# Side-chain changes in a minibinder modelled against DsrE

Target, the archaeal sulfur reduction protein DsrE: MGNITIGILTRPYGSRNIAFVLKLSKAAVEKGHSVKLWLSADSTTVLKKNQHKYKKTFHFEDDIKELLEKGVEIVACESCVEMRGVTKEDLIEGVPMKTMTWFMEAALTADASLLIGEE

Starting binder, 65 residues: GEIEMFARAFGLDPDDPEDRAILEDFIEKMQEKSGGKNLFLSDEFIEEIMADPENIKKFLDWIMN

This is the structural model for those sequences.
């Protein structure tokens, strides 16, 4: 059992990066690891509730809710959501807004830390 | 590079001296962390992992050991 912190800032619909993070988090929880997720920049839009389901490959809300139920800590970058006009009421229940200090501390104290960005 | 990626992750301006100092301090602390478990993953690397469902579990085992 260990701790993994994952930050992701990629667009949700232009790559499989979000799907990868969700699959990795699920695998980590199944192995008994503690998982912390930081979604920033355009990835924060994944955390909005009431998303419409368009084919199997573009619906993340159910996966997010499943991970939250399994004890994964999932947080939105506060400034990133505010810049995009996303309010606390727009976010999936159980997803707090946190500052970069949260991620910095989570990344520095984890057994493994990943950052997934766009090139 | 690293500064620009972390700037985007944190919503900071890498050309602002205060923000850049924050970024540089964080990067220095991450570099001091041992074990090679602090990874920046590219889109290409992720696509390679995603090519085979077994790769995710192998990757997880590798980073957590």
């Amino acid at each position: 059992m260990g701790n993994i912190t994952i930050g992701i800032l990629t667009r949700p619909y232009g790559s499989r990066n979000i799907a990868f993070v969700l699959k990795l988090s699920k695998a980590a929880v199944e192995k008994g690891h503690s998982v912390k997720l930081w979604l920033s920049a355009d990835s924060t839009t994944v955390l909005k509730k009431n998303q419409h389901k368009y084919k199997k490959t573009f619906h993340f809300e159910d996966d997010i809710k499943e991970l939250l139920e399994k004890g994964v800590e999932i947080v939105a970058c506060e400034s990133c959501v505010e810049m995009r006009g996303v309010t606390k009421e727009d976010l999936i229940e159980g997803v707090p807004m946190k500052t970069m200090t949260w991620f910095m501390e989570a990344a520095l104290t984890a057994d493994a830390s990943l950052l997934i960005g766009e090139e | 590079g690293e500064i620009e990626m972390f700037a985007r992750a944190f919503g900071l301006d890498p050309d602002d001296p205060e923000d850049r100092a924050i970024l540089e301090d964080f990067i220095e602390k991450m570099q001091e962390k041992s074990g090679g478990k602090n990874l920046f993953l590219s889109d290409e690397f992720i696509e390679e992992i995603m090519a085979d469902p077994e790769n995710i579990k192998k990757f997880l085992d590798w980073i957590m050991n």

All structures and binding outcomes described here were computed, and none was measured.

In the starting model, a short binder strand paired with the target's S113–L115 strand. Binder helices 1 and 2 covered one flank, including target M100, F103, M104, A107 and L108. Helices 3 and 4 covered the other, including target F20, L24 and L114. Each mutant was made from, and compared with, the running best, initially the starting binder.

## 1. F40Q, I49L

In terms of binding the target, F40Q with I49L was predicted to be on par with the running best. On the binder strand, Q40 only grazed target L115, against which F40 had packed. In helix 3, L49 kept the contact with target F20, as suits an exchange of similar aliphatic residues. Neither change was kept.

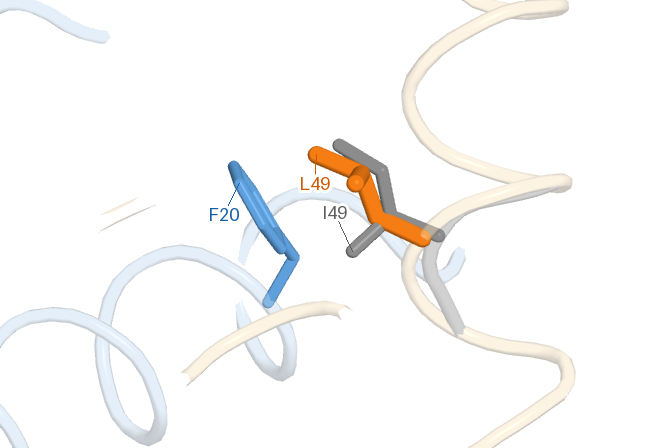
I49L beside target F20, with the old side chain in gray, the new one in orange and target residues in blue. Here and below, any dashes link polar atoms that lie close in one sampled model; some don't hold up in repeat predictions, and the text doesn't count them.

## 2. K29R, M30N, F59H

Incorporating K29R, M30N and F59H sharply reduced predicted affinity. In helix 2, R29 and N30 still touched target L108, but N30 no longer reached A107. In helix 4, H59 gave up the packing of F59 against target F20, L24 and L114. Polar residues probably suited these nonpolar surfaces poorly, and the mutant was discarded.

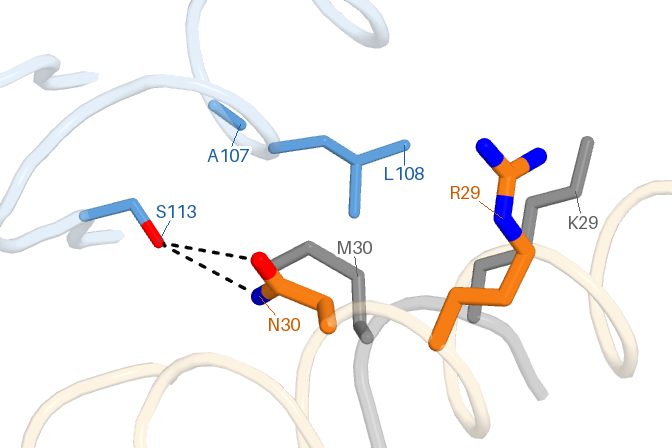
M30N and K29R with target A107, L108 and S113.

## 3. F10Y, E47Y

The F10Y/E47Y mutant looked like a step backward in the model. In helix 1, Y10 gained packing and a hydrogen bond with target W38 but lost M104. In helix 3, Y47 still lay against target R16 but, being uncharged, lost the salt bridge. The new hydrogen bond apparently did not offset the losses, and neither change was kept.

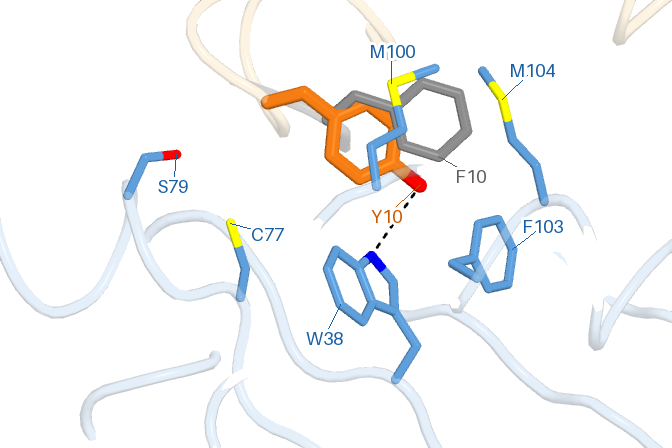
F10Y among target W38, C77, S79, M100, F103 and M104.

## 4. L12Q, L39I, E47D

Relative to the running best, L12Q/L39I/E47D was predicted to bind worse. The polar loop residue Q12 lost contact with target M100. On the strand, β-branched I39 kept its backbone pairing with target L115 but lost both the pairing with S113 and the packing on L114. D47 preserved the salt bridge to target R16, making the other two changes likelier causes. All were dropped.

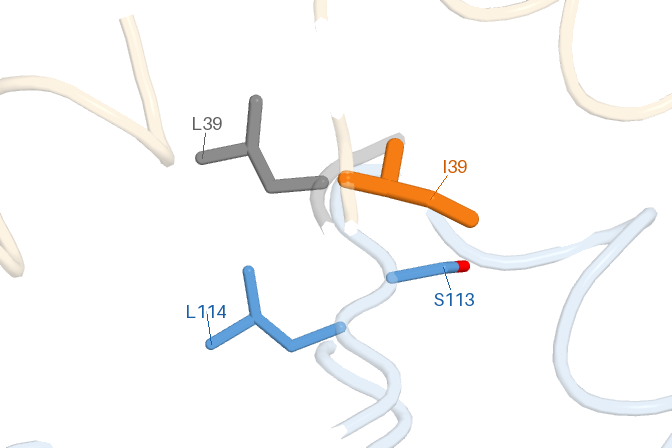
L39I beside target S113 and L114.

## 5. L39M, I56V, M64K

For target binding, L39M, I56V and M64K made the binder far inferior to the running best in the prediction. M39 touched more target residues, including F103, but lost its backbone pairing with S113. In helix 4, V56 retained target K23 and L24, whereas K64 kept only H33 and lost G2, N3 and I4. Weaker strand pairing and a charge replacing methionine may both have contributed. None was kept.

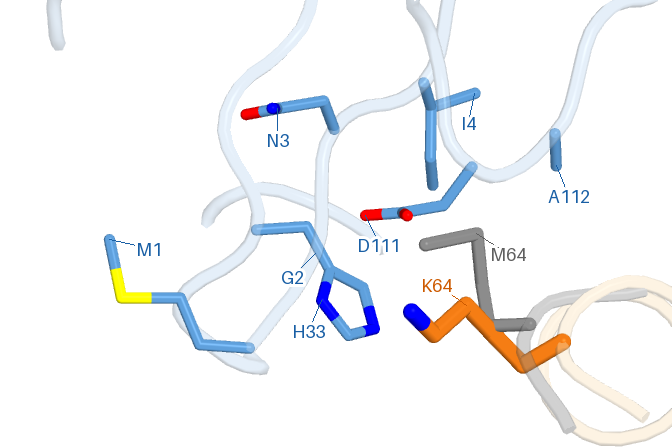
M64K near target M1, G2, N3, I4, H33, D111 and A112.

## 6. F6Y, S34P

Incorporating F6Y and S34P raised predicted affinity. In helix 1, Y6 packed against target L115 as F6 had, and loop position 34 made no lasting target contact before or after. The contacts did not explain the gain, although proline may have stiffened the loop. This mutant became the running best.

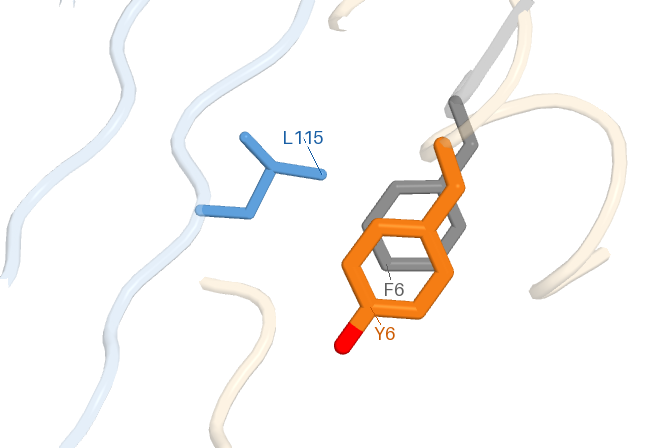
F6Y beside target L115.

## 7. I63A, M64H

The I63A/M64H mutant appeared to be a large step backward in computed binding. At the end of helix 4, I63 had packed against target A112 and L114, whereas A63 only brushed A112. H64 retained target G2 and H33 but lost N3 and I4. This end of the helix seemed to need sizeable nonpolar side chains, and both changes were dropped.

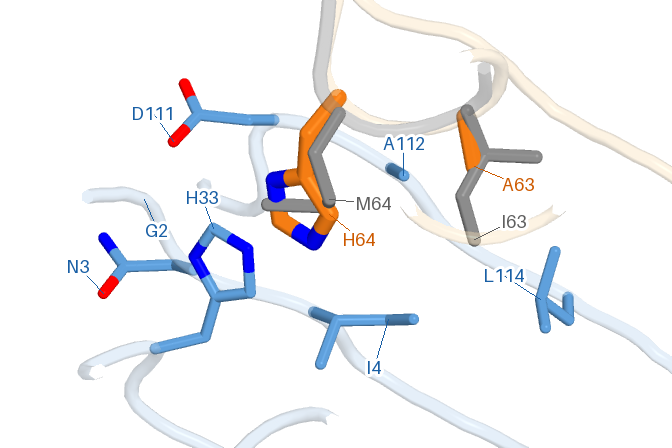
M64H and I63A with target G2, N3, I4, H33, D111, A112 and L114.

## 8. K33I, D43N

Relative to the running best, K33I/D43N was expected to bind far worse. Loop residue K33 had hydrogen-bonded to the target backbone at A107 and A110, near the end of a helix, where exposed carbonyls generally welcome an amine. I33 could only pack against target L108. In helix 3, N43 kept the hydrogen bond to target N17, so the lysine was the more evident loss, though the acid's charge may also have mattered. Neither change was kept.

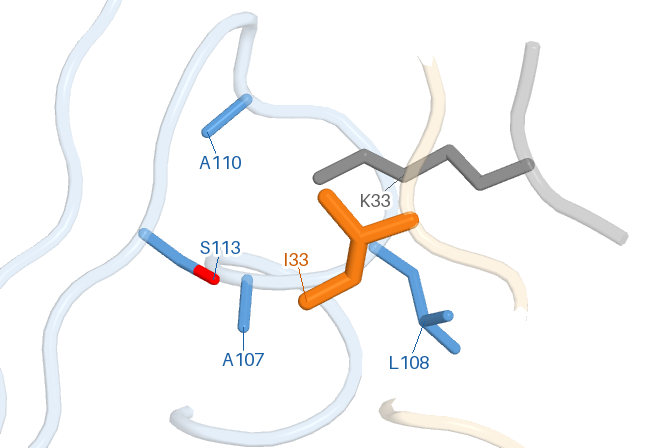
K33I near target A107, L108, A110 and S113.

## 9. A9L, F10M, D43E

In terms of modelled binding, A9L, F10M and D43E made the binder superior to the running best. Binder A9 had packed only against target L115, whereas leucine also reached target G7, I8, L9, W38 and F103 and preserved the backbone hydrogen bonds to W38 and S40. M10 retained target M100, F103 and M104, while E43 exchanged a hydrogen bond to target N17 for contact with S15. Filling the pocket around position 9 was a plausible cause, but was not tested alone. All three changes were carried forward.

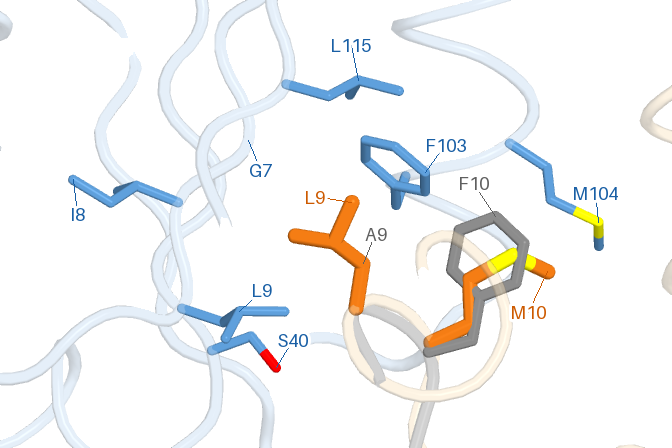
A9L and F10M among target G7, I8, L9, S40, F103, M104 and L115.

## 10. M5L, I22M

Incorporating M5L and I22M left predicted affinity essentially unaltered. In helix 1, L5 lost contact with target G117, which binder L9 picked up. In helix 2, M22 covered target M100 and M104 as I22 had. These nonpolar exchanges seemed mainly to redistribute packing, and the running best stood.

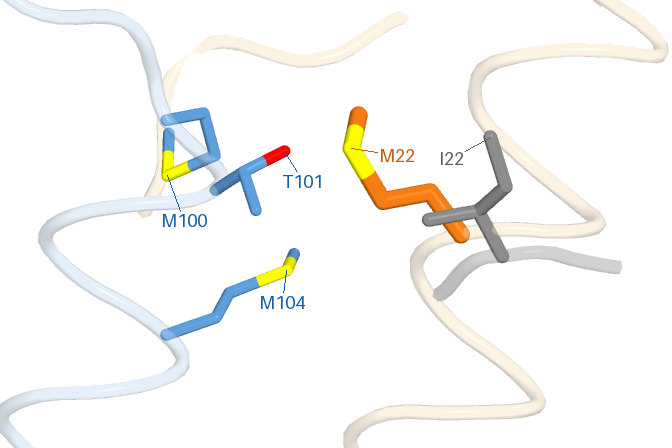
I22M beside target M100, T101 and M104.

## 11. Y6S, L60S, I63Q

The Y6S/L60S/I63Q mutant looked like a major setback in the model. S6 lost the packing of Y6, by then against both target F103 and L115. In helix 4, S60 only skimmed target L24, A27, A28 and K31, where leucine had nestled, and Q63 kept L114 but lost A112. Polar replacements presumably left nonpolar surface poorly covered on both flanks. All were discarded.

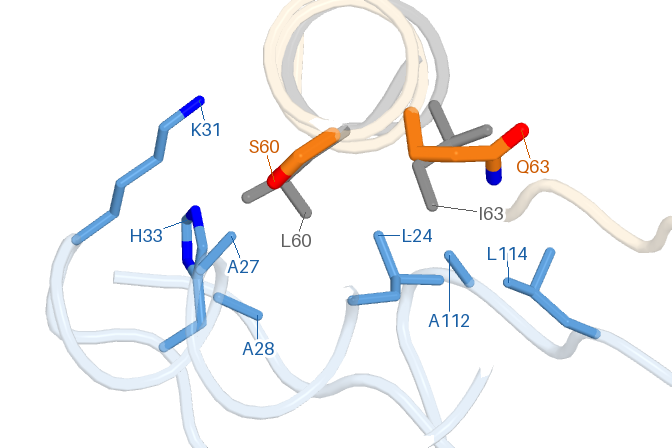
L60S and I63Q with target L24, A27, A28, K31, H33, A112 and L114.

## 12. L9I, M30R

Relative to the running best, L9I/M30R was predicted to bind more weakly. I9 contacted the same target residues as leucine had. R30 gained a hydrogen bond to target S113 but lost A107, and nearby binder K33 lost its own bond to the A107 backbone. The contacts pointed to position 30, although β-branching may also have strained helix 1. Neither change was kept.

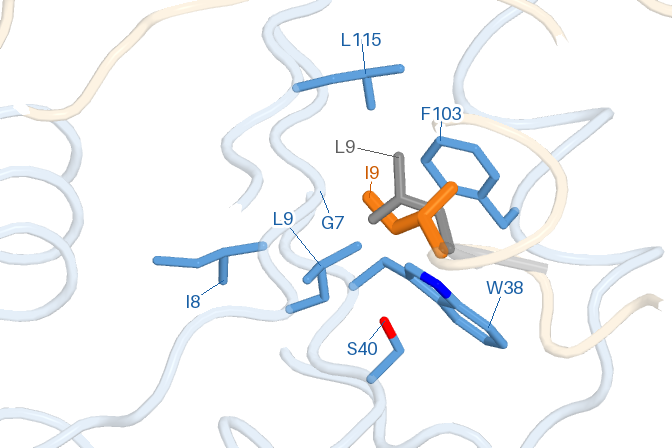
L9I among target G7, I8, L9, W38, S40, F103 and L115.

## 13. L9P, F40A, E43Q

For target binding, L9P, F40A and E43Q left the binder far inferior to the running best, as modelled. P9 touched only target L115 and G117, giving up most of the pocket and the backbone bonds to W38 and S40. Proline also tends to disrupt helices. A40 scarcely reached target L115, while Q43 kept S15 and added a backbone hydrogen bond with E119. The pocket was the most conspicuous loss, and the mutant was dropped.

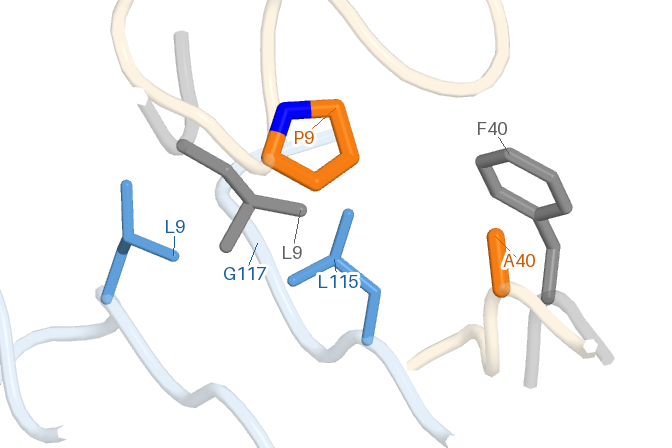
L9P and F40A near target L9, L115 and G117, with the old binder overlaid on the new pose.

## 14. L41D, M50F

Incorporating L41D and M50F greatly reduced predicted affinity. Strand residue L41 had packed against target F20, L114 and I116 and paired with the L115 backbone. D41 lost all of this and touched only target E119, another acid. In helix 3, F50 retained target R16, A19, F20 and K23, so a charge at a hydrophobic strand position was the likelier problem. Both changes were discarded.

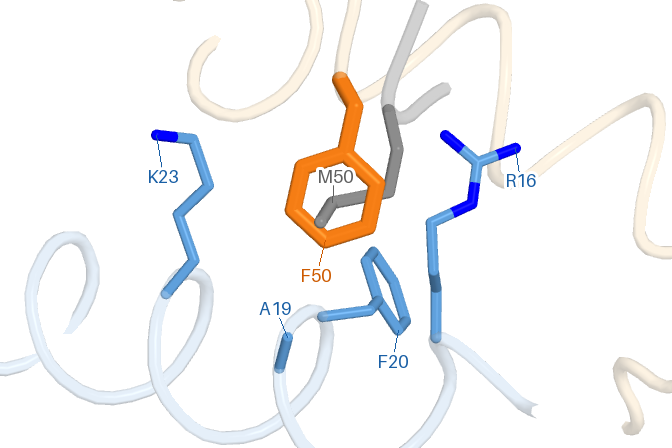
M50F against target R16, A19, F20 and K23.

## 15. L12Y, F40I, I46T

The L12Y/F40I/I46T mutant looked like a large step backward in predicted binding. Y12 and I40 kept their respective contacts with target M100 and L115. In helix 3, T46 hydrogen-bonded to target N17 and still touched F20, but lost I116. The polar bond may have been a poor substitute for isoleucine packing, though the contacts only partly explained so large a decline. None was kept.

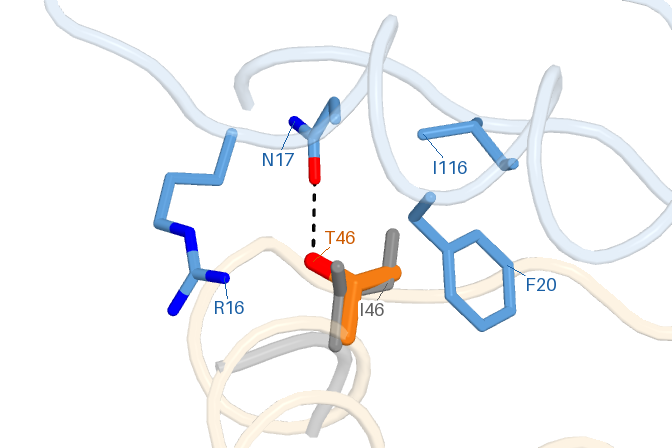
I46T with target R16, N17, F20 and I116.

## 16. Y6F, G36Y, N38H

Relative to the running best, Y6F/G36Y/N38H was computed to bind worse. F6 retained target F103 and L115. Loop residue Y36, replacing a glycine that had hardly met the target, hydrogen-bonded to the A107 backbone and to S113, while strand residue H38 gained packing on target L115. However, binder K33 lost its bonds to A107 and S113, and binder M30 lost A107. The ring may have displaced its neighbors more than it added to them. The changes were dropped.

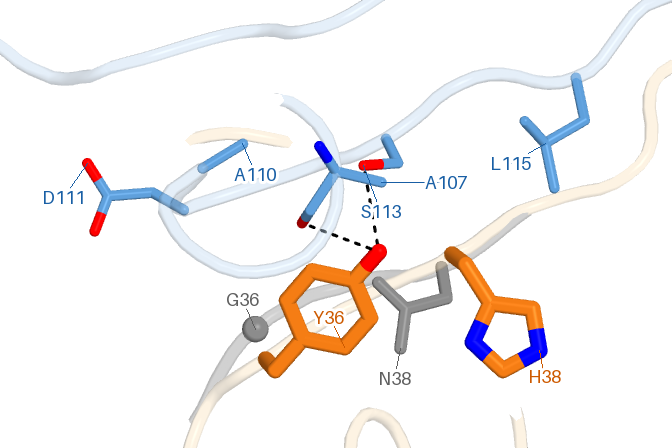
G36Y and N38H with target A107, A110, D111, S113 and L115.

## 17. G36K, F40M, I49L

In terms of predicted binding, G36K, F40M and I49L made the binder superior to the running best. K36 hydrogen-bonded to the target backbone at A107 and A110, while binder K33 left A107 and L108 and formed a salt bridge with target D111. M40 and L49 kept their contacts with target L115 and F20, respectively. Sharing these polar sites between two flexible lysines may have helped, although G36K was not isolated. This mutant became the running best.

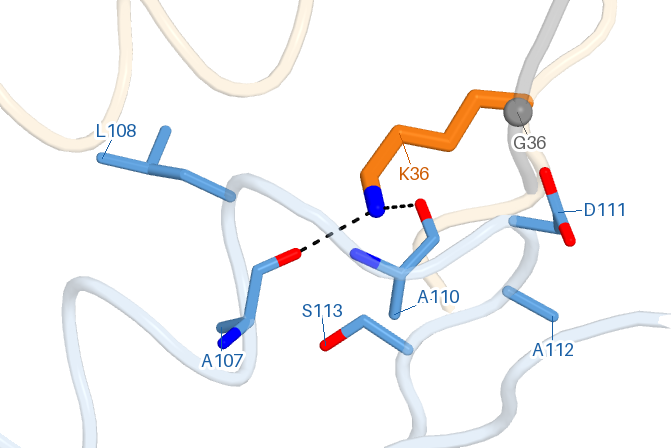
G36K near target A107, L108, A110, D111, A112 and S113.

## 18. M5S, Y6T

Incorporating M5S and Y6T sharply lowered predicted affinity. M5 had packed against target L115 and G117, and Y6 against F103 and L115, but neither short polar replacement held a target contact. Binder L9 also lost target G7 and I8, suggesting that the two larger residues had helped seat helix 1. Neither change was kept.

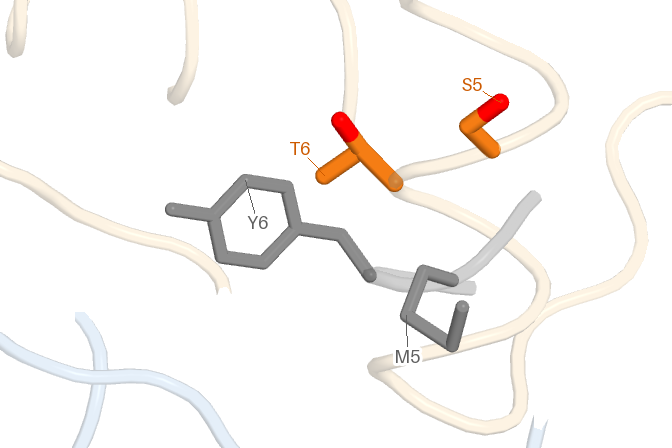
M5S and Y6T, with the old binder overlaid on the new pose and no target residue close enough to be drawn.

## The best design and the target's preferences

Mutant 17 was the best overall, carrying F6Y, A9L, F10M, S34P, G36K, F40M, D43E and I49L. It was predicted to bind far better than the starting binder, with a confidently modelled interface.

Final binder: GEIEMYARLMGLDPDDPEDRAILEDFIEKMQEKPGKKNLMLSEEFIEELMADPENIKKFLDWIMN

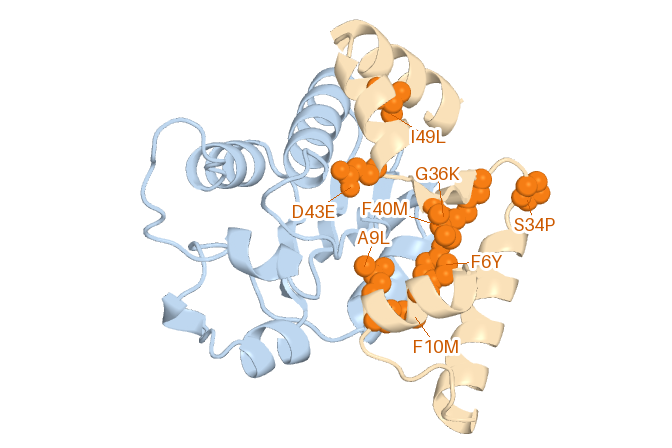
The final complex, with the target in pale blue, the binder in pale orange and side chains that differ from the start as orange spheres.

Because changes came in groups, preferences at single positions were inferences. The predictions favored a central strand paired with target S113 and L115 through binder K37, L39 and L41, with leucines at 39 and 41 packing against target L114, F20 and I116.

On one flank, they favored leucine at binder position 9 in the pocket by target W38 and F103, an aromatic residue at 6, and sizeable nonpolar residues at 5, 10, 12, 22, 26 and 30. On the other, binder I46, L49, M50, I56, F59, L60, I63 and M64 covered the surface from target F20 and L24 to I4 and L114. At the rim, the preferred design had lysines at 33 and 36 facing target D111 and the A107/A110 backbone, and acids at 43, 47 and 61 facing target R11, R16 and K31.

Position 40 appeared more tolerant, but the predictions otherwise argued against shortening the packing residues or making them polar or charged. They also disfavored proline at 9, replacements that weakened the strand pairing, and new hydrogen bonds gained at the cost of existing packing.